Researcher: The starting design is a 74-residue minibinder against the S23 ribosomal protein from Thioalkalivibrio.

The target sequence is: MSGARFEDLEVWRRTRTLTASVYALTRDGALFSDQVLCRQMRRSAVSVMSNISEGYERGGNRELINFLSMAKGSAGELRSQIYIAQDAGLLDTQRAGHLRNECVEISRMLAGFIRYLQSGRYKGHKFRIQQSHL

The starting binder is: MTPEEQIEALEEEQRSLLILHLMELMKIPKALWASSDPGAEEKSEAQEDQATKEYNAAYDAVEAQIDELEALLQ

Computed backbone of the complex, before any changes:
Amino acid sequence: MSGARFEDLEVWRRTRTLTASVYALTRDGALFSDQVLCRQMRRSAVSVMSNISEGYERGGNRELINFLSMAKGSAGELRSQIYIAQDAGLLDTQRAGHLRNECVEISRMLAGFIRYLQSGRYKGHKFRIQQSHL
Amino acid sequence: MTPEEQIEALEEEQRSLLILHLMELMKIPKALWASSDPGAEEKSEAQEDQATKEYNAAYDAVEAQIDELEALLQ
Repeated sequence: MSGARFEDLEVWRRTRTLTASVYALTRDGALFSDQVLCRQMRRSAVSVMSNISEGYERGGNRELINFLSMAKGSAGELRSQIYIAQDAGLLDTQRAGHLRNECVEISRMLAGFIRYLQSGRYKGHKFRIQQSHL
Repeated sequence: MTPEEQIEALEEEQRSLLILHLMELMKIPKALWASSDPGAEEKSEAQEDQATKEYNAAYDAVEAQIDELEALLQ
């Protein structure tokens, strides 16, 4: 099916842009002075992007929910790290606010897809998303 | 194609329909949910419901074809 790739997903494209921004911000300037935080921020951003890709590529309904949930968690981690960067005086208020808003938007898109996949409103029993057992 | 191969192709079509449905949902402006625009959330839910209705109808049409082929294999 033409166009059925994770590169075509809007949420993935936004995580790609977000990750590029994180790398640019952590490459130099004030934020560069805290290399531990820079590595954490980069890891979190990459994790959002990677988990969306992996969930899509594995093709299983349960796995899609699981990987989207991990991506959402990583977006939350990055949002917290942006607060840390701002509070430490390493990232200005405007850039920090913009980046946090992108994390929130990505998180909302992921949450919406997870809720939809869990809802059972759509046909596809042979491809049904199964809840993990505790 | 054998009936078994036809069923496999139709099931792949249903899998593709699901993927395209998720892509269509992702085109619904989630920014409307994040914006201060009044009624944005209701508009997004209505678009989601319409997309689901259309997807379910397309899914059912393919399922009917699979059911006919499976009956022939009995």

How does it sit on the target?

Modeller: It binds through two helices in the model. On helix 1, binder Ile19, Leu22, Met23, Leu25 and Met26 lie against a largely nonpolar surface that includes target Ala4, Leu9, Phe113, Tyr116 and Leu117. Helix 2 makes more polar contacts, many with the target loop from Arg121 to Gly124. All the structures and binding effects here are computed, and it would take experiments to confirm them.

Researcher: What does P29W do in helix 1?

Modeller: It is expected to help greatly. The binder's proline has no steady contact with the target, whereas tryptophan lies against target Gly112, Phe113 and Tyr116. Glycine has no side chain, so it probably leaves room for a broad ring beside those aromatic residues. The pose also shifts, and binder Ser16 gains a hydrogen bond to the backbone of target Ala4. This mutant becomes the working design.

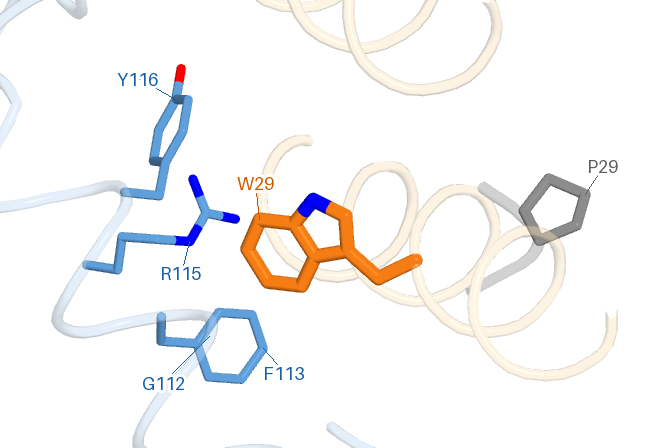
P29W beside target Gly112, Phe113, Arg115 and Tyr116, with the old binder overlaid on the new pose, the old side chain gray, the new one orange and target residues blue. Dashes in these pictures mark polar contacts in a single prediction; only those that persist from model to model count as bonds in the text.

Researcher: And E48Y, on helix 2?

Modeller: That is expected to hurt badly. In the working design, binder Glu48 forms salt bridges with target Arg115 and Arg121 and touches target Tyr116. Tyrosine keeps only the Tyr116 contact. A neutral ring seems a poor substitute for a negative charge between arginines, so the glutamate stays.

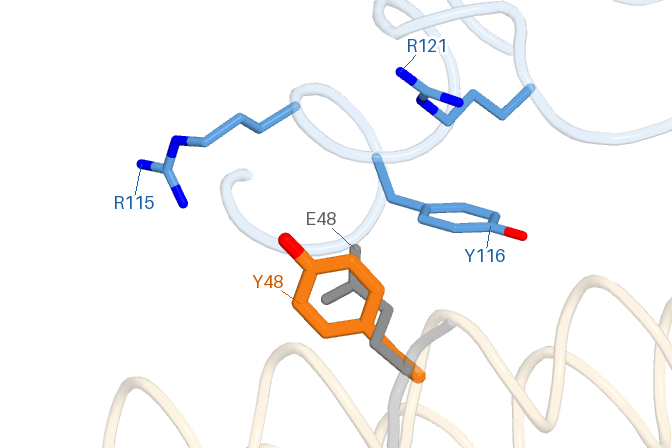
E48Y with target Arg115, Tyr116 and Arg121.

Researcher: How does S16Q fare?

Modeller: Predicted binding is about the same. Binder Ser16, on helix 1, hydrogen bonds to the backbone of target Gly3 and Ala4. Glutamine still touches those residues but loses the hydrogen bonds, which suggests that they add little at this end of the target chain. The working design keeps serine.

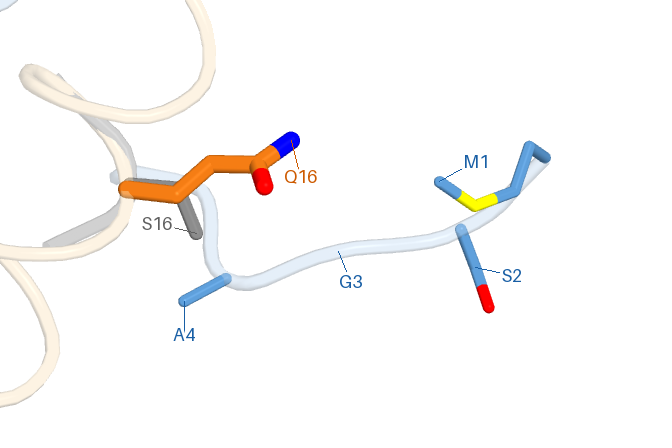
S16Q with target Met1, Ser2, Gly3 and Ala4.

Researcher: What about N56D in the binder's second helix?

Modeller: It is expected to make little difference. Binder Asn56 hydrogen bonds to the backbone of target Arg121 and Lys123. Aspartate, similar in size but lacking the amide donor, holds on to Lys123 while losing the Arg121 bond and a contact with target Tyr122. Those losses appear tolerable, though the mutation is not kept.

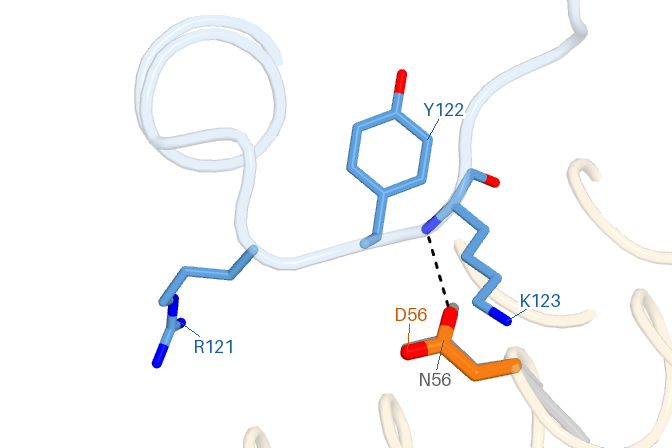
N56D with target Arg121, Tyr122 and Lys123.

Researcher: What happens with W29S?

Modeller: The mutation is expected to hurt. Serine loses the tryptophan's contacts with target Gly112, Phe113 and Tyr116, and the salt bridge from binder Glu48 to target Arg115 also goes. Like the original proline, serine is probably too small to cover this patch. Tryptophan stays.

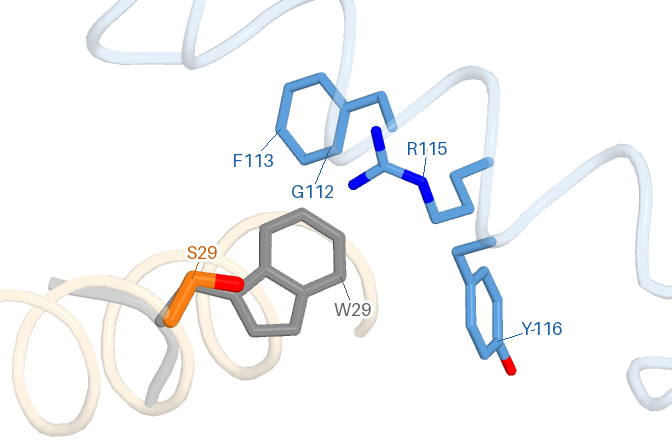
W29S with target Gly112, Phe113, Arg115 and Tyr116.

Researcher: And L25I, one turn back along that helix?

Modeller: It is expected to hurt, so leucine remains. Either side chain rests on target Tyr116, and that contact does not explain the difference. Elsewhere, binder Leu22 now touches the same tyrosine, while binder Glu48 loses its salt bridge to target Arg115. Isoleucine branches nearer the backbone and may disturb the local fit.

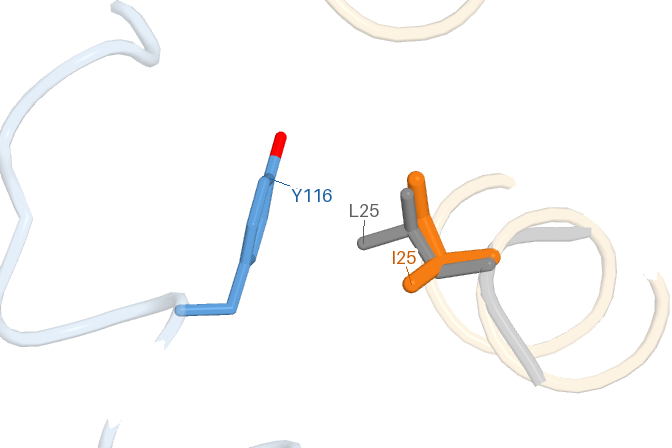
L25I with target Tyr116.

Researcher: How does the double mutant L18F/E63Q compare?

Modeller: The pair is expected to help. On helix 1, binder Leu18 touches only target Tyr122, while phenylalanine also reaches target Tyr56, Leu64, Leu117 and Phe127. Binder position 63, on helix 2, has no steady contact just before or after the change. The ring filling a hydrophobic pocket is the likelier explanation, but neither mutation is tested alone. Both join P29W in the working design.

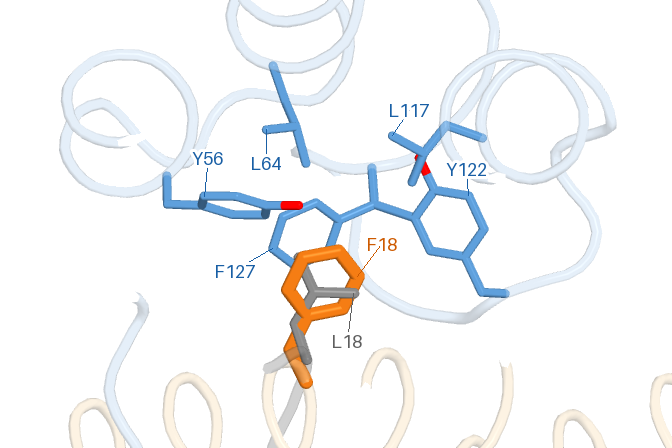
L18F with target Tyr56, Leu64, Leu117, Tyr122 and Phe127.

Researcher: What does D49N do to that design?

Modeller: No real change in binding is expected. Binder Asp49, on helix 2, makes a salt bridge with target Arg121, and asparagine replaces it with a hydrogen bond. The charge seems dispensable here, and the working design is left as it is.

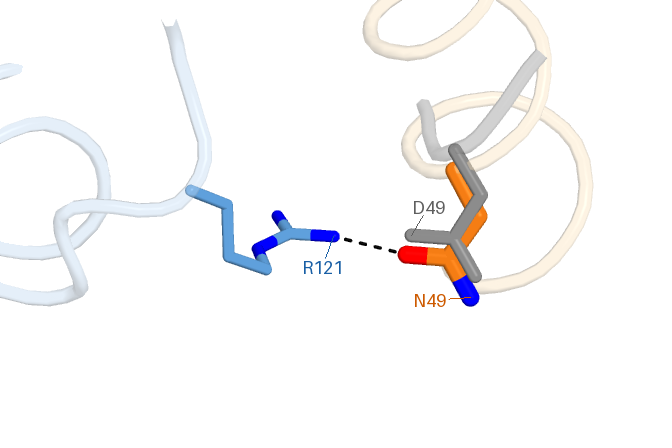
D49N with target Arg121.

Researcher: What about W33R/N56D?

Modeller: Together they are expected to hurt severely, and neither is kept. In the working design, binder Trp33 on helix 1 rests on target Arg108 and Met109, and binder Asn56 bonds to the target loop's backbone. The mutant cannot be placed reliably, so its contacts are unknown. N56D alone is tolerated in the earlier working design, which casts suspicion on W33R, perhaps through repulsion from target Arg108, but its effect is not isolated.

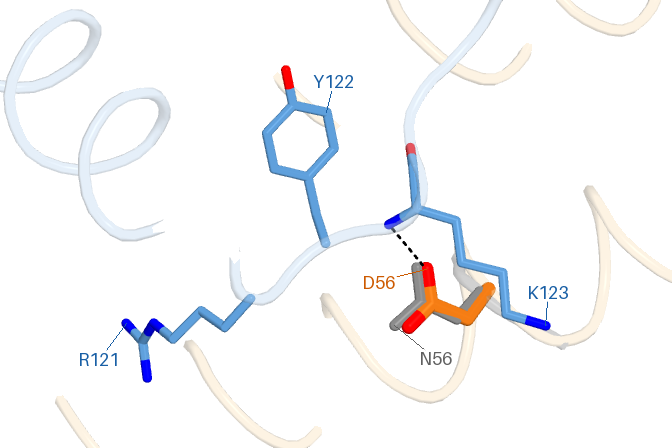
N56D with target Arg121, Tyr122 and Lys123.

Researcher: And W29Y/D60S?

Modeller: This pair is expected neither to help nor to hurt. Binder Tyr29 keeps the contact with target Gly112, gives up target Phe113 and Tyr116, and hydrogen bonds to target Arg115. On helix 2, binder Ser60 replaces the aspartate's salt bridge to target Lys123 with a hydrogen bond. Another aromatic ring may therefore serve at position 29, although the two mutations could offset each other. Neither is carried forward.

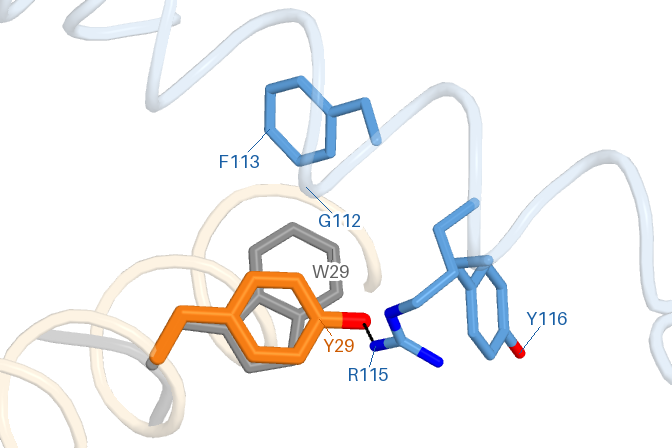
W29Y with target Gly112, Phe113, Arg115 and Tyr116.

Researcher: How does M26L come out?

Modeller: About level in predicted binding, so methionine stays. Binder Met26, on helix 1, lies against target Met109 and Phe113. Leucine keeps Met109 and touches target Glu10 in place of Phe113. A hydrophobic side chain of similar size seems sufficient.

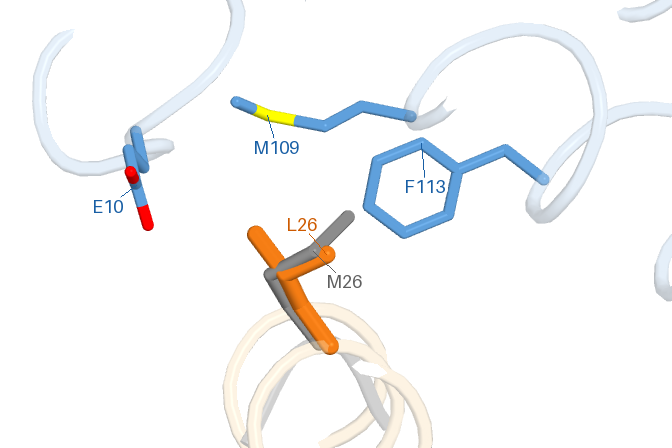
M26L with target Glu10, Met109 and Phe113.

Researcher: What is the effect of D49A?

Modeller: Binding is expected to stay much the same. Alanine loses the salt bridge to target Arg121 and makes no steady contact in its place. Binder position 49 thus appears to contribute little, possibly because binder Glu48 already pairs with that arginine. The working design retains aspartate.

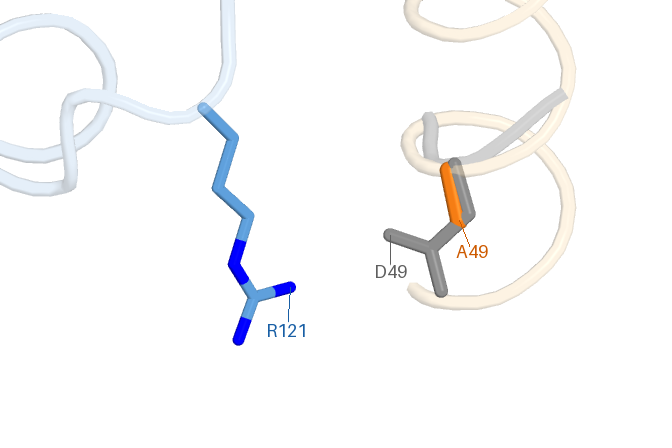
D49A with target Arg121.

Researcher: And I19Y, on helix 1?

Modeller: That one is expected to hurt and is set aside. Binder Ile19 nestles among target Ala4, Arg5, Phe6, Leu9 and Tyr56. Tyrosine keeps only target Tyr56, adding a hydrogen bond to its backbone, and binder Ser16 and Phe18 lose contacts as well. The longer ring probably does not fit the space that isoleucine fills.

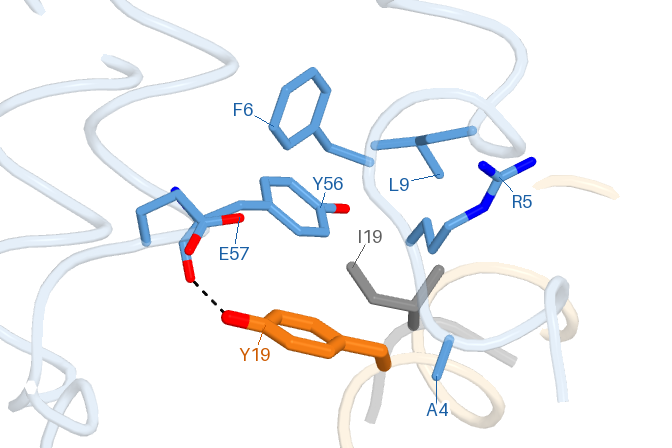
I19Y with target Ala4, Arg5, Phe6, Leu9 and Tyr56.

Researcher: What does N56Y do in the binder?

Modeller: It is expected to hurt a great deal. The new tyrosine touches target Tyr122 and bonds to the backbone of target Lys123 and Gly124, but loses the asparagine's bond to target Arg121. Aspartate loses that bond without a penalty, so bulk is the more plausible cause. In keeping with a wider disturbance, binder Phe18 loses target Leu117 and binder Glu48 loses target Tyr116. Asparagine stays.

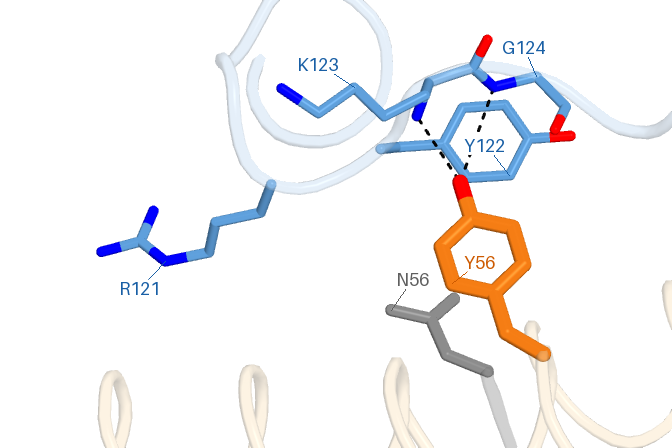
N56Y with target Arg121, Tyr122, Lys123 and Gly124.

Researcher: How about T52I, a turn earlier on helix 2?

Modeller: Isoleucine there is expected to hurt. Binder Thr52 hydrogen bonds to target Tyr116 and touches target Arg121 and Tyr122. Isoleucine contacts Tyr116 and Arg121 but has no hydroxyl for the bond, and binder Glu48 loses its hold on target Arg115 and Tyr116. This spot seems to suit a small polar side chain, and threonine is retained.

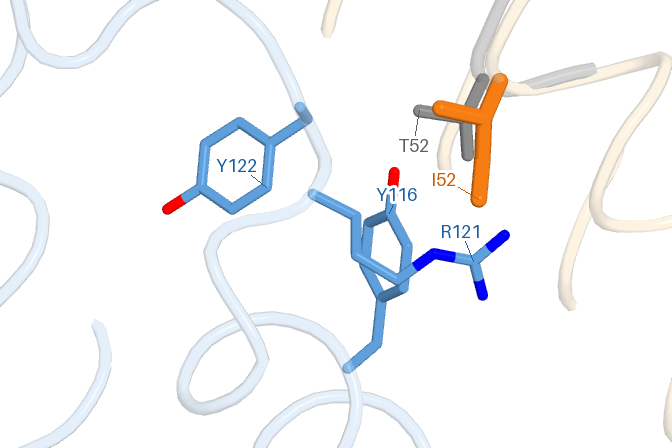
T52I with target Tyr116, Arg121 and Tyr122.

Researcher: What happens with K30L?

Modeller: Little change is expected. Binder Lys30, on helix 1, forms a salt bridge with target Glu10 but also sits near the positive charge of target Arg14. Leucine only grazes target Met109. Removing an attraction and a repulsion together may roughly cancel out. The lysine stays.

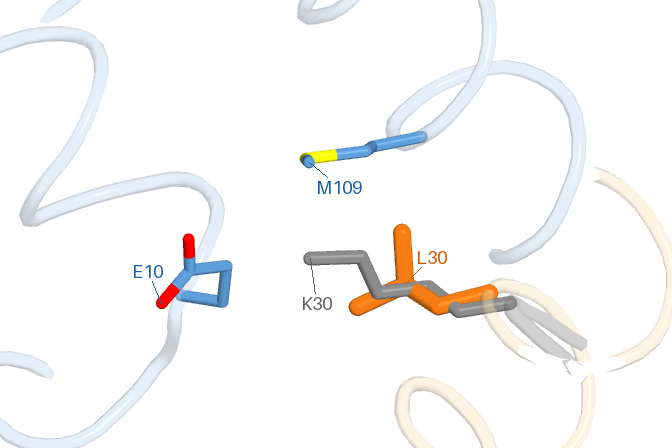
K30L with target Glu10 and Met109.

Researcher: And E48R/D60P?

Modeller: These helix 2 mutations are expected to hurt and are not adopted. Binder Arg48 has no steady contact where glutamate pairs with target Arg115 and Arg121. Binder Pro60 still touches target Lys123 but cannot form the aspartate's salt bridge, and binder Tyr59 loses contact with that lysine. Charge repulsion and proline's strain on a helix could each contribute, and the pair does not separate them.

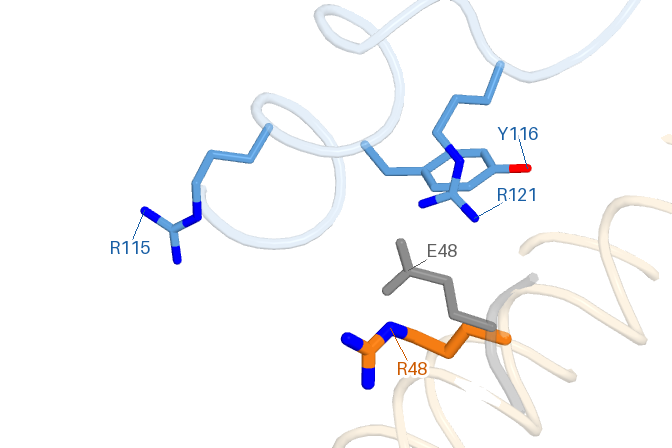
E48R with target Arg115, Tyr116 and Arg121.

Researcher: Which design comes out best overall?

Modeller: The one carrying L18F/P29W/E63Q. It is predicted to bind far better than the starting design, and its interface is modelled with confidence.

Its sequence is: MTPEEQIEALEEEQRSLFILHLMELMKIWKALWASSDPGAEEKSEAQEDQATKEYNAAYDAVQAQIDELEALLQ

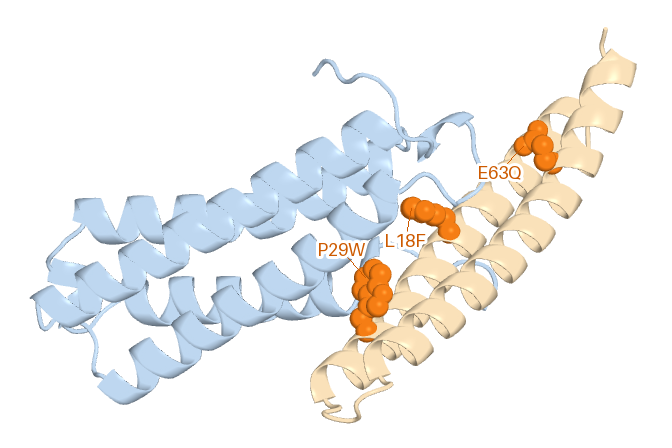
The final complex, with the target pale blue, the binder pale orange and the side chains changed by L18F/P29W/E63Q as orange spheres.

Researcher: So what does this target want from a binder?

Modeller: On helix 1, the predictions favor a large aromatic side chain at binder position 29, over target Gly112, Phe113 and Tyr116. They also favor isoleucine at binder position 19 and leucine at 25. Binder Phe18 and Trp33 look worth keeping, though that evidence comes from paired mutations.

On helix 2, they favor well-placed polar groups: binder Glu48 between target Arg115 and Arg121, binder Thr52 bonded to target Tyr116, and a compact asparagine or aspartate at binder position 56 against the target loop's backbone. Binder positions 16, 26, 30 and 49 tolerate the replacements tried, so a modelled salt bridge or hydrogen bond does not always matter.

In the binder, the predictions argue against a small side chain at 29, tyrosine at 19 or 56, isoleucine at 25 or 52, and giving up the negative charge at 48.